# Reading a nanobody interface on a nucleotidyltransferase domain

## The target and its site

The target is a nucleotidyltransferase domain-containing protein from Sulfurimonas, and the sequence shown may be one domain of it. Proteins of this broad family typically transfer nucleotide units onto other molecules.

Target: MAKIDKIKKIIHNINEIEFAYLFGSYAKNTQTDKSDIDIAVHVKEEYNNFDTKLKIHHKLEINLHKDIDLIILNNAKNFDLLEDIFNEGIILQDAKDDERILFELAKEHEIQDYKIFKRMLDVA

The binder is a nanobody, a single antibody domain that reaches its target mainly through three loops, CDR1, CDR2 and CDR3.

Starting nanobody: EVQLQASGGGLVQAGGSLRLSCAASGSFSEIQEWAWYRQSPGKERELVAKSAGDRTAYADSVKGRFTISNDAAKNTVDLQMNSLKPEDTAVYYCNAKVLTETPDRVTAYAVWGQGTQVTVSS

Here is the predicted structure of the unmutated complex.
Amino acid sequence: MAKIDKIKKIIHNINEIEFAYLFGSYAKNTQTDKSDIDIAVHVKEEYNNFDTKLKIHHKLEINLHKDIDLIILNNAKNFDLLEDIFNEGIILQDAKDDERILFELAKEHEIQDYKIFKRMLDVA
Amino acid sequence: EVQLQASGGGLVQAGGSLRLSCAASGSFSEIQEWAWYRQSPGKERELVAKSAGDRTAYADSVKGRFTISNDAAKNTVDLQMNSLKPEDTAVYYCNAKVLTETPDRVTAYAVWGQGTQVTVSS
């Protein structure tokens, strides 16, 4: 509880971030002392660049004193990972309007297409 | 342990309306979001609508015809389905992303309700 609240406060102070999730072992309470903190963020499109990713990653690392695995969701293509985030991720910050829930709906279509394609390869 | 109970399905003529309802019971701290999915014979399950607080999103195939709403006090989600078409025939499933909090941790997980059949005849 206290650690998640700290992460939420740090995320909230980063103006580039529209919405964010905690996922992976920390969201499932299966973390060890060696576990990275897995964080996924969707940024305002004008900040969708590598420099912004480095800035956010650094800010999280220095404030949390932990290794951070940071994912930028704007162009994410790992559909197995996205499904895990949507089903088991903890929302650290929601978007101001419907952006997060619309993002999830759009990606769900892509995830279902990916699953169909993957099953076709396995069956063949 | 959280359970979802869906209701309101049935048989209706094309152009008609149905209202599905889903209620959560059991031990949990919060429902972060609700969804309705459907699965037609021979097809994959598809997301129909999502709701989180006042936020909503709809699949293109139902936009303008279906309305999702939630009641946080009752821990329920409804799906009002208007202008129903034969292609809306499916088993409908409610889904919730549930938070549980203890003093030391927070976890999130998805819970599924049992399906309810909706059949739209021409």
């Amino acid at each position: 509880m206290a650690k998640i609240d700290k992460i939420k406060k740090i995320i909230h102070n980063i103006n580039e971030i529209e919405f964010a999730y905690l996922f992976g072992s920390y969201a499932k309470n299966t973390q060890t002392d060696k576990s990275d903190i897995d964080i996924a963020v969707h940024v305002k499109e004008e900040y969708n660049n590598f420099d912004t990713k480095l800035k956010i990653h650094h800010k999280l690392e220095i404030n949390l004193h932990k290794d951070i695995d940071l994912i930028i969701l704007n162009n994410a293509k790992n559909f197995d990972l996205l499904e895990d985030i949507f089903n088991e991720g903890i929302i650290l910050q929601d978007a101001k309007d419907d952006e997060r829930i619309l993002f999830e709906l759009a990606k769900e279509h892509e995830i279902q297409d990916y699953k169909i394609f993957k099953r076709m390869l396995d069956v063949a | 342990e959280v359970q979802l109970q869906a209701s309101g399905g049935g048989l209706v003529q094309a152009g008609g309306s149905l209202r599905l309802s889903c209620a959560a019971s059991g031990s949990f701290s919060e429902i972060q979001e609700w969804a309705w999915y459907r699965q037609s014979p021979g097809k994959e399950r598809e997301l129909v609508a999502k709701s989180a607080g006042d936020r909503t999103a709809y699949a293109d195939s139902v936009k303008g015809r279906f309305t999702i709403s939630n009641d946080a006090a009752k821990n329920t989600v409804d799906l009002q389905m208007n202008s129903l078409k034969p292609e809306d025939t499916a088993v409908y499933y409610c889904n919730a992303k549930v938070l549980t909090e203890t003093p030391d941790r927070v976890t999130a997980y998805a819970v599924w309700g049992q399906g309810t059949q909706v059949t739209v005849s021409s």

Residues are numbered sequentially along each chain, not by an antibody scheme. Structures and binding outcomes here are all computed; none is an experimental observation.

The target site has several characters. Asp94, Asp97 and Asp98 make one loop strongly acidic. A helical stretch from Arg100 to Glu108 mixes charged residues with greasy Ile101, Leu102 and Leu105. Strand residues Ile90 and Ile91 are greasy too, while Lys28 and Asn29 offer a polar patch.

Each design below changes the parent, meaning the best design so far. The first parent is the starting nanobody.

## The second and third loops

Problem: Frankly, is the combination of Thr56→Ile in CDR2 with Lys97→Glu and Tyr109→Ala in CDR3 bad news for binding?

Solution: Yes, predicted binding suffers badly, and the parent stays. In the parent, the Lys97 side chain hydrogen-bonds to the target backbone at Phe86 and Gly89, while Thr56 and Tyr109 make only marginal contacts. The model offers no trustworthy placement for the variant, so its new contacts cannot be read. Reversing the charge at Lys97 may contribute, but the three swaps are not separated.

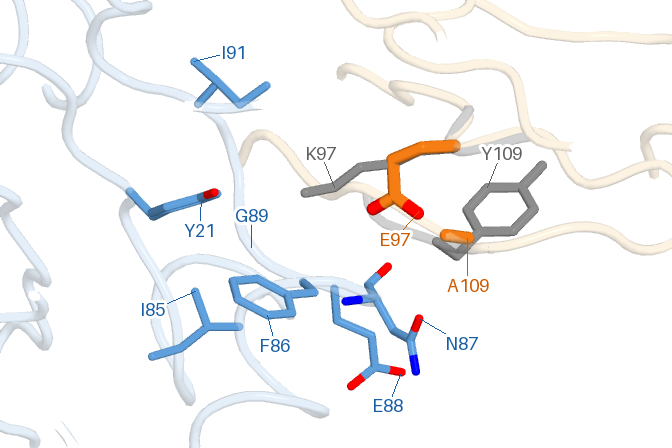
Lys97→Glu and Tyr109→Ala laid onto the earlier design's pose, near target residues including Phe86, Asn87 and Gly89; old side chains are gray, new ones orange and target residues blue. The close-ups each come from a single predicted structure, whose polar contacts are dashed; the discussion ignores those that don't recur across predictions.

Problem: Summarise the binding consequence of swapping Glu101→Asp, Arg105→Thr and Thr107→Tyr together, all in CDR3.

Solution: Greatly enhanced binding is predicted, and this design becomes the parent. Tyr107 now packs against the target's Lys28 and Asn29, where Thr107 made only slight contact. Asp101 packs on Met1, while Thr105 touches Asn29 less than Arg105 did. Elsewhere, the binder's Gln32 side chain gains a hydrogen bond to the backbone of Ile91, and Ala108 gains a backbone pairing with Ala27. The larger aromatic side chain at 107 plausibly helps, but credit belongs to the set.

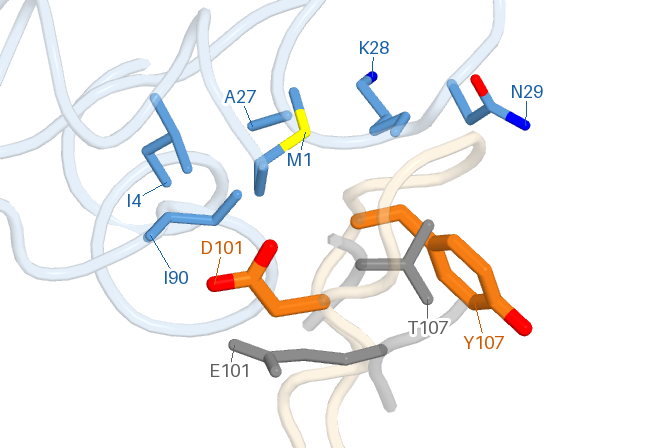
Thr107→Tyr and Glu101→Asp, with target residues including Met1, Lys28 and Asn29.

Problem: Does Tyr107→Leu, in CDR3, undermine what the parent already does well?

Solution: Yes, it undermines it severely, by prediction, so Tyr107 stays. Leu107 still packs on the target's Lys28 and Asn29, so contact alone is not enough. The likely reason is that leucine is purely greasy beside two polar residues, whereas tyrosine also carries a hydroxyl. The binder's Ala108 loses its backbone hydrogen bond with Ala27, though it gains packing on Ile90.

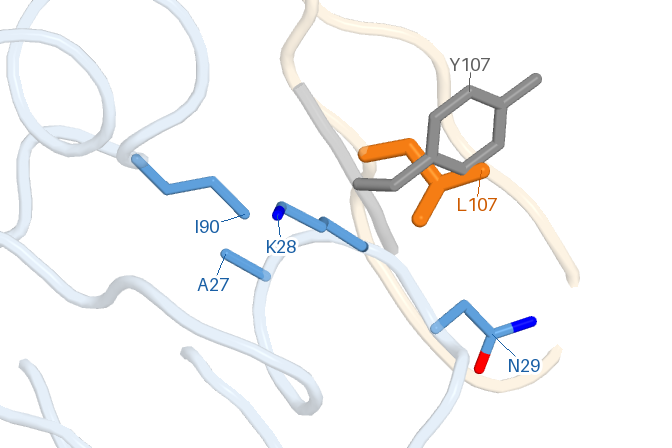
Tyr107→Leu beside target residues Ala27, Lys28, Asn29 and Ile90.

Problem: Does Pro103→Asn, also in CDR3, do anything to binding at all?

Solution: Yes, it is expected to weaken it greatly, and the parent is kept. Neither Pro103 nor Asn103 holds a steady contact with the target, so the direct contacts do not explain the result. The one listed loss is distant: Arg55 in CDR2 no longer packs on Asp97. Proline is a rigid residue, so the loop's shape may depend on it, but that is only an inference.

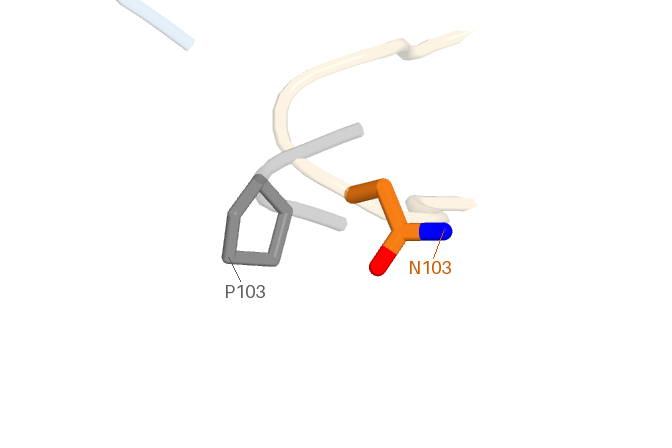
Pro103→Asn, with the old binder laid onto the new pose; no target residue is close enough to be drawn.

Problem: Does Ala57→Ser, in CDR2, improve complementarity with the target?

Solution: No, predicted binding worsens greatly, and Ala57 remains. In the parent, this small residue packs against the target's Ile101, Leu102 and Leu105. The serine variant has no pose reliable enough to show what replaces those contacts. Serine is nearly as small as alanine but polar, which probably suits such greasy surroundings poorly.

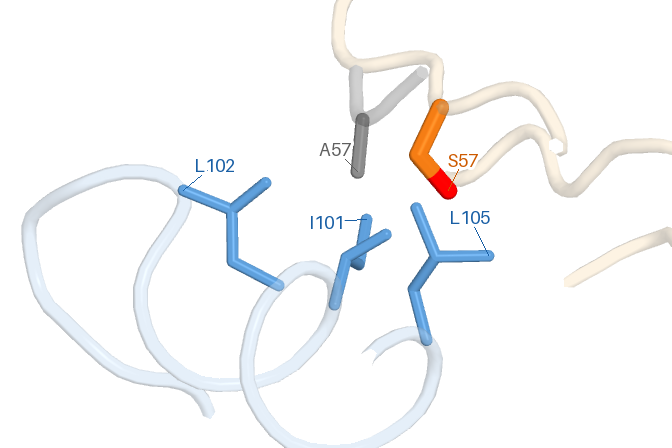
Ala57→Ser beside target residues Ile101, Leu102 and Leu105.

Problem: Would Thr102→Asn, in CDR3, help or hurt the interaction?

Solution: Help, according to the prediction, and the design becomes the new parent. Yet Thr102 only grazes the target's Met1, and Asn102 has no steady contact at all. Nearby, Lys97 and Ala110 lose their packing on Asn87, and Ala110 also loses a backbone hydrogen bond there. The contacts therefore leave the gain unexplained.

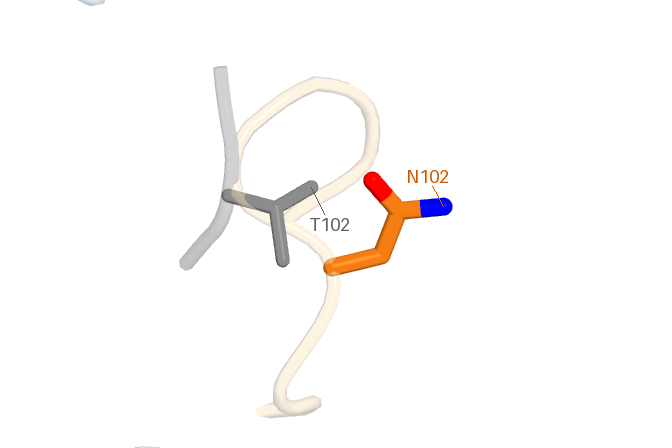
Thr102→Asn, with no target residue close enough to be drawn.

## The first loop and the acidic patch

Problem: Is Glu33→Lys, in CDR1, bad news for binding?

Solution: Yes, binding is predicted to suffer heavily, so the parent keeps Glu33. That residue forms a salt bridge with the target's Arg100, although it also sits near Glu104, which carries the same charge. With lysine, no dependable pose emerges. A likely problem is that the reversed charge would repel Arg100, even if it might suit Glu104.

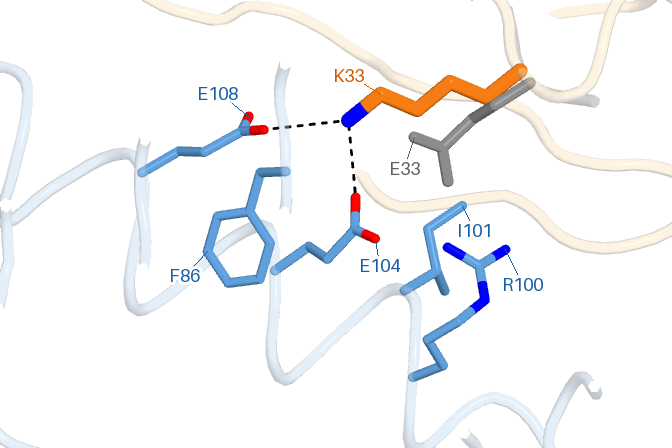
Glu33→Lys, with target residues including Arg100, Ile101 and Glu104.

Problem: Summarise the binding consequence of Ser51→Val, Arg55→Glu and Tyr58→Pro, three CDR2 swaps made together.

Solution: Much reduced binding is predicted, and the parent stands. Arg55 forms a salt bridge with the target's Asp94, packs on Asp94, Asp97 and Asp98, and hydrogen-bonds through its side chain to the backbone of Asp97 and Ala95. Glu55 still packs on Asp97 and Asp98 but now lies close to Asp98 with the same charge. That repulsion is a probable contributor. Positions 51 and 58 have little contact before or after, and their share is unresolved.

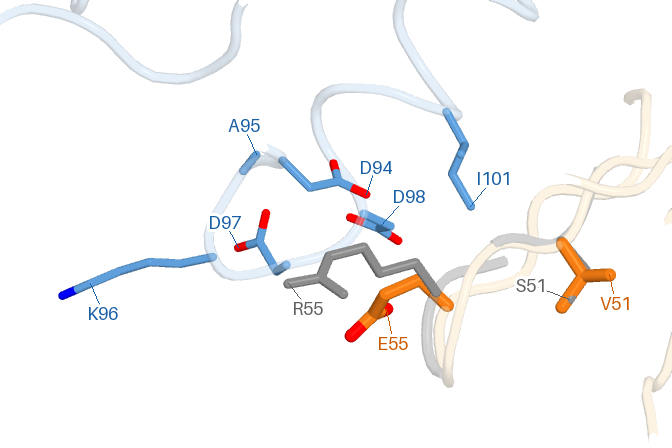
Arg55→Glu and Ser51→Val, with target residues including Asp94, Asp97 and Asp98.

Problem: Does combining Arg55→Ala in CDR2 with Leu99→Ile and Tyr107→Pro in CDR3 undermine what the parent already does well?

Solution: Yes, the computed loss is large, and none of the swaps is carried forward. Ala55 packs on Asp98 and Ile101 but has no charge to offer the aspartates, a plausible part of the loss. Ile99 keeps the packing on Ile90 and adds Met1. Pro107 packs on Asn29 and Ile90 but no longer on Lys28, and the neighbouring Ala108 loses its backbone bond with Ala27. The swaps' separate effects remain unknown.

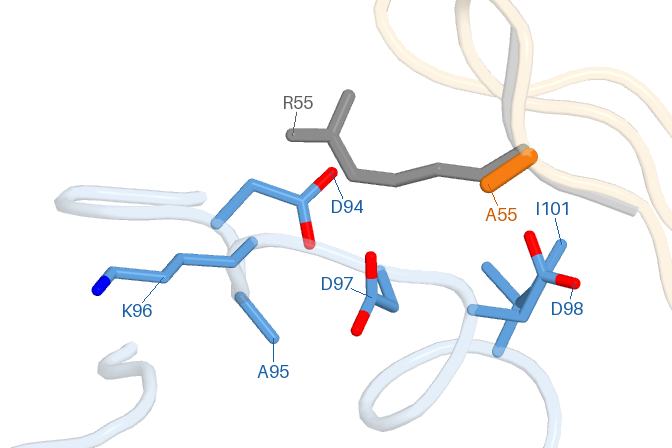
Arg55→Ala, with target residues including Asp94, Asp97, Asp98 and Ile101.

Problem: Do Ala52→Lys and Arg55→Ile in CDR2, together with Lys97→Arg in CDR3, do anything to binding at all?

Solution: Yes, they are predicted to weaken it sharply, and the parent is unchanged. No placement of this variant is secure enough to interpret. What is at stake is clear from the parent: Arg55 among the aspartates, and the Lys97 side chain bonded to the backbone of Phe86 and Gly89. Isoleucine removes the positive charge at 55, which likely hurts. Arginine keeps it at 97, so charge gives no reason to blame that swap, but nothing here isolates it.

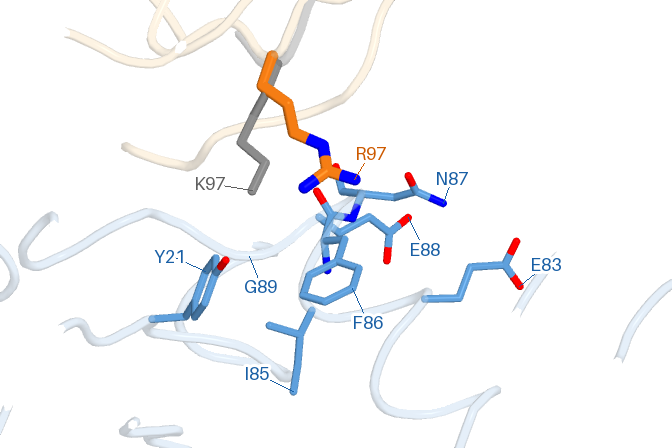
Lys97→Arg laid onto the earlier design's pose, with target residues including Phe86, Asn87 and Gly89.

## Across all three loops

Problem: Does Gln32→Tyr, in CDR1, improve complementarity with the target?

Solution: No, the model expects much worse binding, and Gln32 stays. The glutamine side chain hydrogen-bonds to the backbone of the target's Ile91 and packs on that residue. The tyrosine variant yields no pose worth reading. Tyrosine is bulkier and aromatic, so it may not fit where glutamine does.

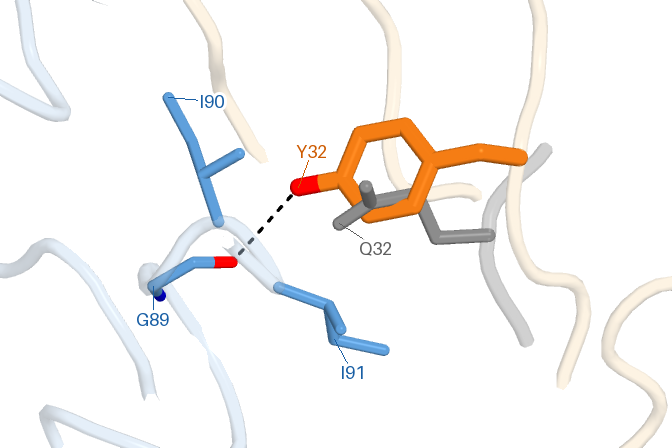
Gln32→Tyr beside target residues Gly89, Ile90 and Ile91.

Problem: Would Glu33→Ser, in CDR1, help or hurt the interaction?

Solution: Hurt, and by a large predicted margin; the parent keeps Glu33. Ser33 makes no steady contact with the target, so the salt bridge to Arg100 disappears. The side chain is probably too short to replace it. In CDR2, the Thr56 backbone loses its hydrogen bond to Asp98 and Ala57 its packing on Leu102, while Ala110 in CDR3 gains packing on Asn87.

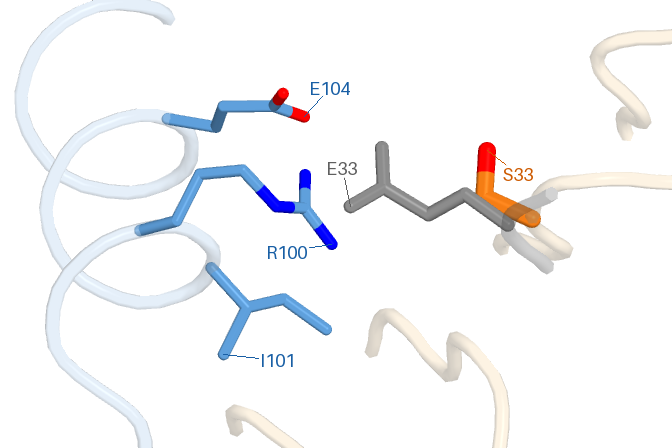
Glu33→Ser beside target residues Arg100, Ile101 and Glu104.

Problem: Is Tyr107→Gly, in CDR3, bad news for binding?

Solution: Yes, binding is predicted to get worse, though less drastically than with leucine here. The parent stays. Glycine has no side chain to pack on the target's Lys28 and Asn29, leaving only faint contact around Ala27, Asn29 and Ile90. That lost packing likely matters. Thr105 gains a hydrogen bond to Asn29, while the Thr56 backbone loses its bond to Asp98.

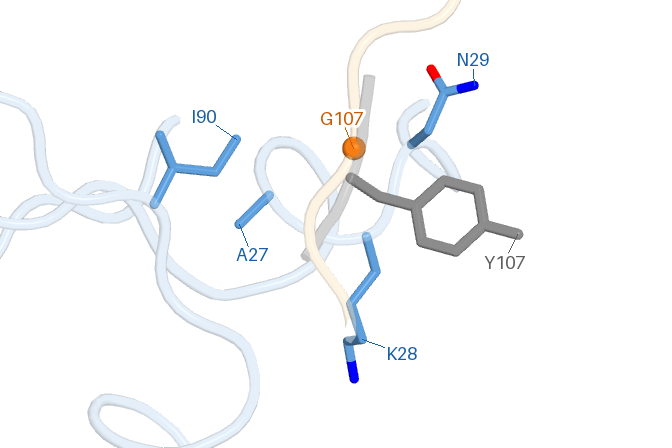
Tyr107→Gly beside target residues Ala27, Lys28, Asn29 and Ile90.

Problem: Summarise the binding consequence of Ala57→Val, in CDR2.

Solution: Strongly reduced binding is predicted, leaving Ala57 in the parent. Valine is greasy, like the Ile101, Leu102 and Leu105 that alanine packs against, but larger. With no credible pose to inspect, a lack of room is the likeliest simple reading, not a demonstrated clash.

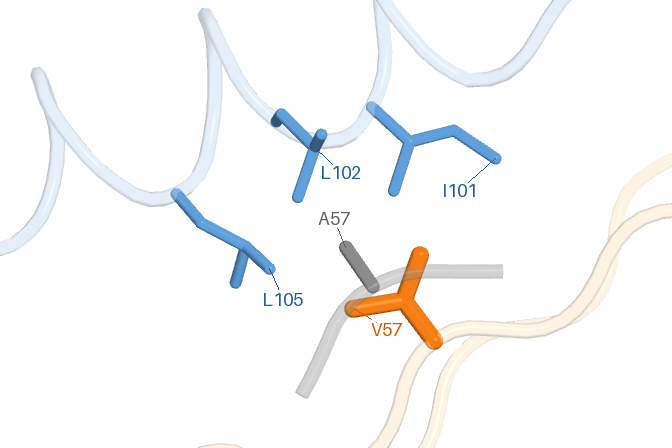
Ala57→Val beside target residues Ile101, Leu102 and Leu105.

Problem: Does Glu33→Gln, in CDR1, undermine what the parent already does well?

Solution: No, it builds on it: binding is predicted to improve, and this design becomes the parent. Gln33 gives up the salt bridge with Arg100 but hydrogen-bonds to both Arg100 and Glu104. Being neutral, it also avoids glutamate's like charge near Glu104, a plausible reason for the gain. Elsewhere, the binder's Glu44 gains packing on Gln112, and Lys97 on Ile91.

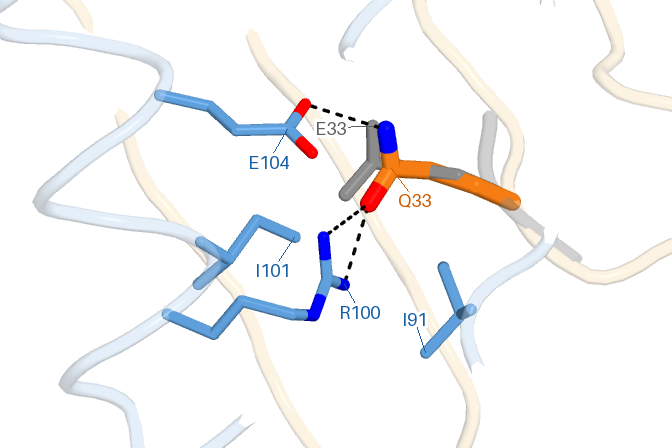
Glu33→Gln beside target residues Ile91, Arg100, Ile101 and Glu104.

Problem: Does Gln33→Tyr, in CDR1, do anything to binding at all?

Solution: Yes, it is predicted to weaken it greatly, and Gln33 is retained. The parent's hydrogen bonds to Arg100 and Glu104 are at risk, but the variant has no firm pose to show their fate. Tyrosine can also be polar, so its bulky aromatic ring is the more likely difficulty.

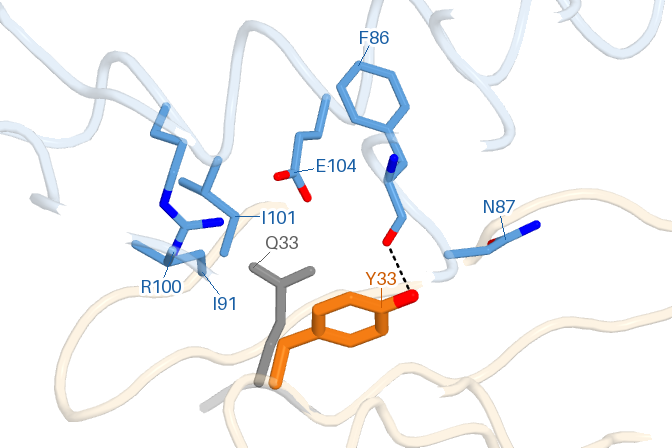
Gln33→Tyr, with target residues including Arg100, Ile101 and Glu104.

## The whole interface

The overall best is the Glu33→Gln design, which also carries Glu101→Asp, Thr102→Asn, Arg105→Thr and Thr107→Tyr. It is predicted to bind far better than the starting nanobody.

Final nanobody: EVQLQASGGGLVQAGGSLRLSCAASGSFSEIQQWAWYRQSPGKERELVAKSAGDRTAYADSVKGRFTISNDAAKNTVDLQMNSLKPEDTAVYYCNAKVLTDNPDTVYAYAVWGQGTQVTVSS

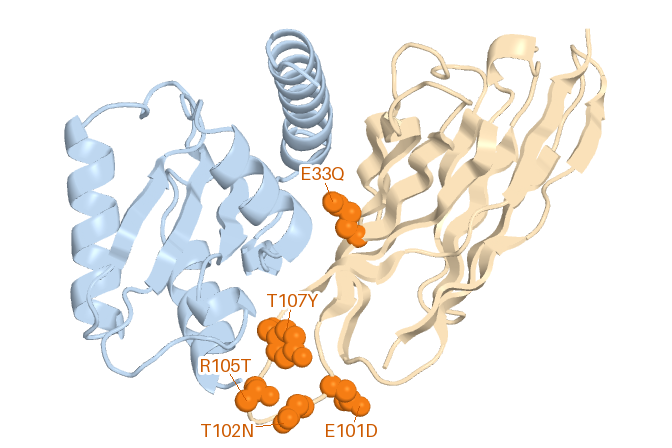
The whole final complex, with the target pale blue, the binder pale orange and the side chains that differ from the start shown as orange spheres.

## What this target wants from a binder

The predictions favor a neutral, polar side chain at position 33, long enough to reach both Arg100 and Glu104. Glutamine does this; lysine, serine and tyrosine all fare much worse than their parents. At position 32, glutamine is preferred over tyrosine beside Ile91.

Position 57 calls for something both small and greasy against Ile101, Leu102 and Leu105. Serine loses the greasiness and valine the smallness, and both are predicted to be costly.

Position 55 appears to want a long, positive side chain among Asp94, Asp97 and Asp98. Glutamate, alanine and isoleucine all appear in much weaker designs, but always with other swaps, so this lesson is probable, not isolated. Lys97 is worth keeping for its bonds to the backbone of Phe86 and Gly89, with the same caution. Lys50, whose salt bridges reach Glu104 and Glu108 in the final model, is never varied.

At position 107, tyrosine is favored beside Lys28 and Asn29. Leucine and glycine each lose when swapped alone, so neither greasy contact nor an empty space is a good substitute. Finally, Pro103 and Asn102 are best left alone: both matter in the predictions without steady target contacts to explain why.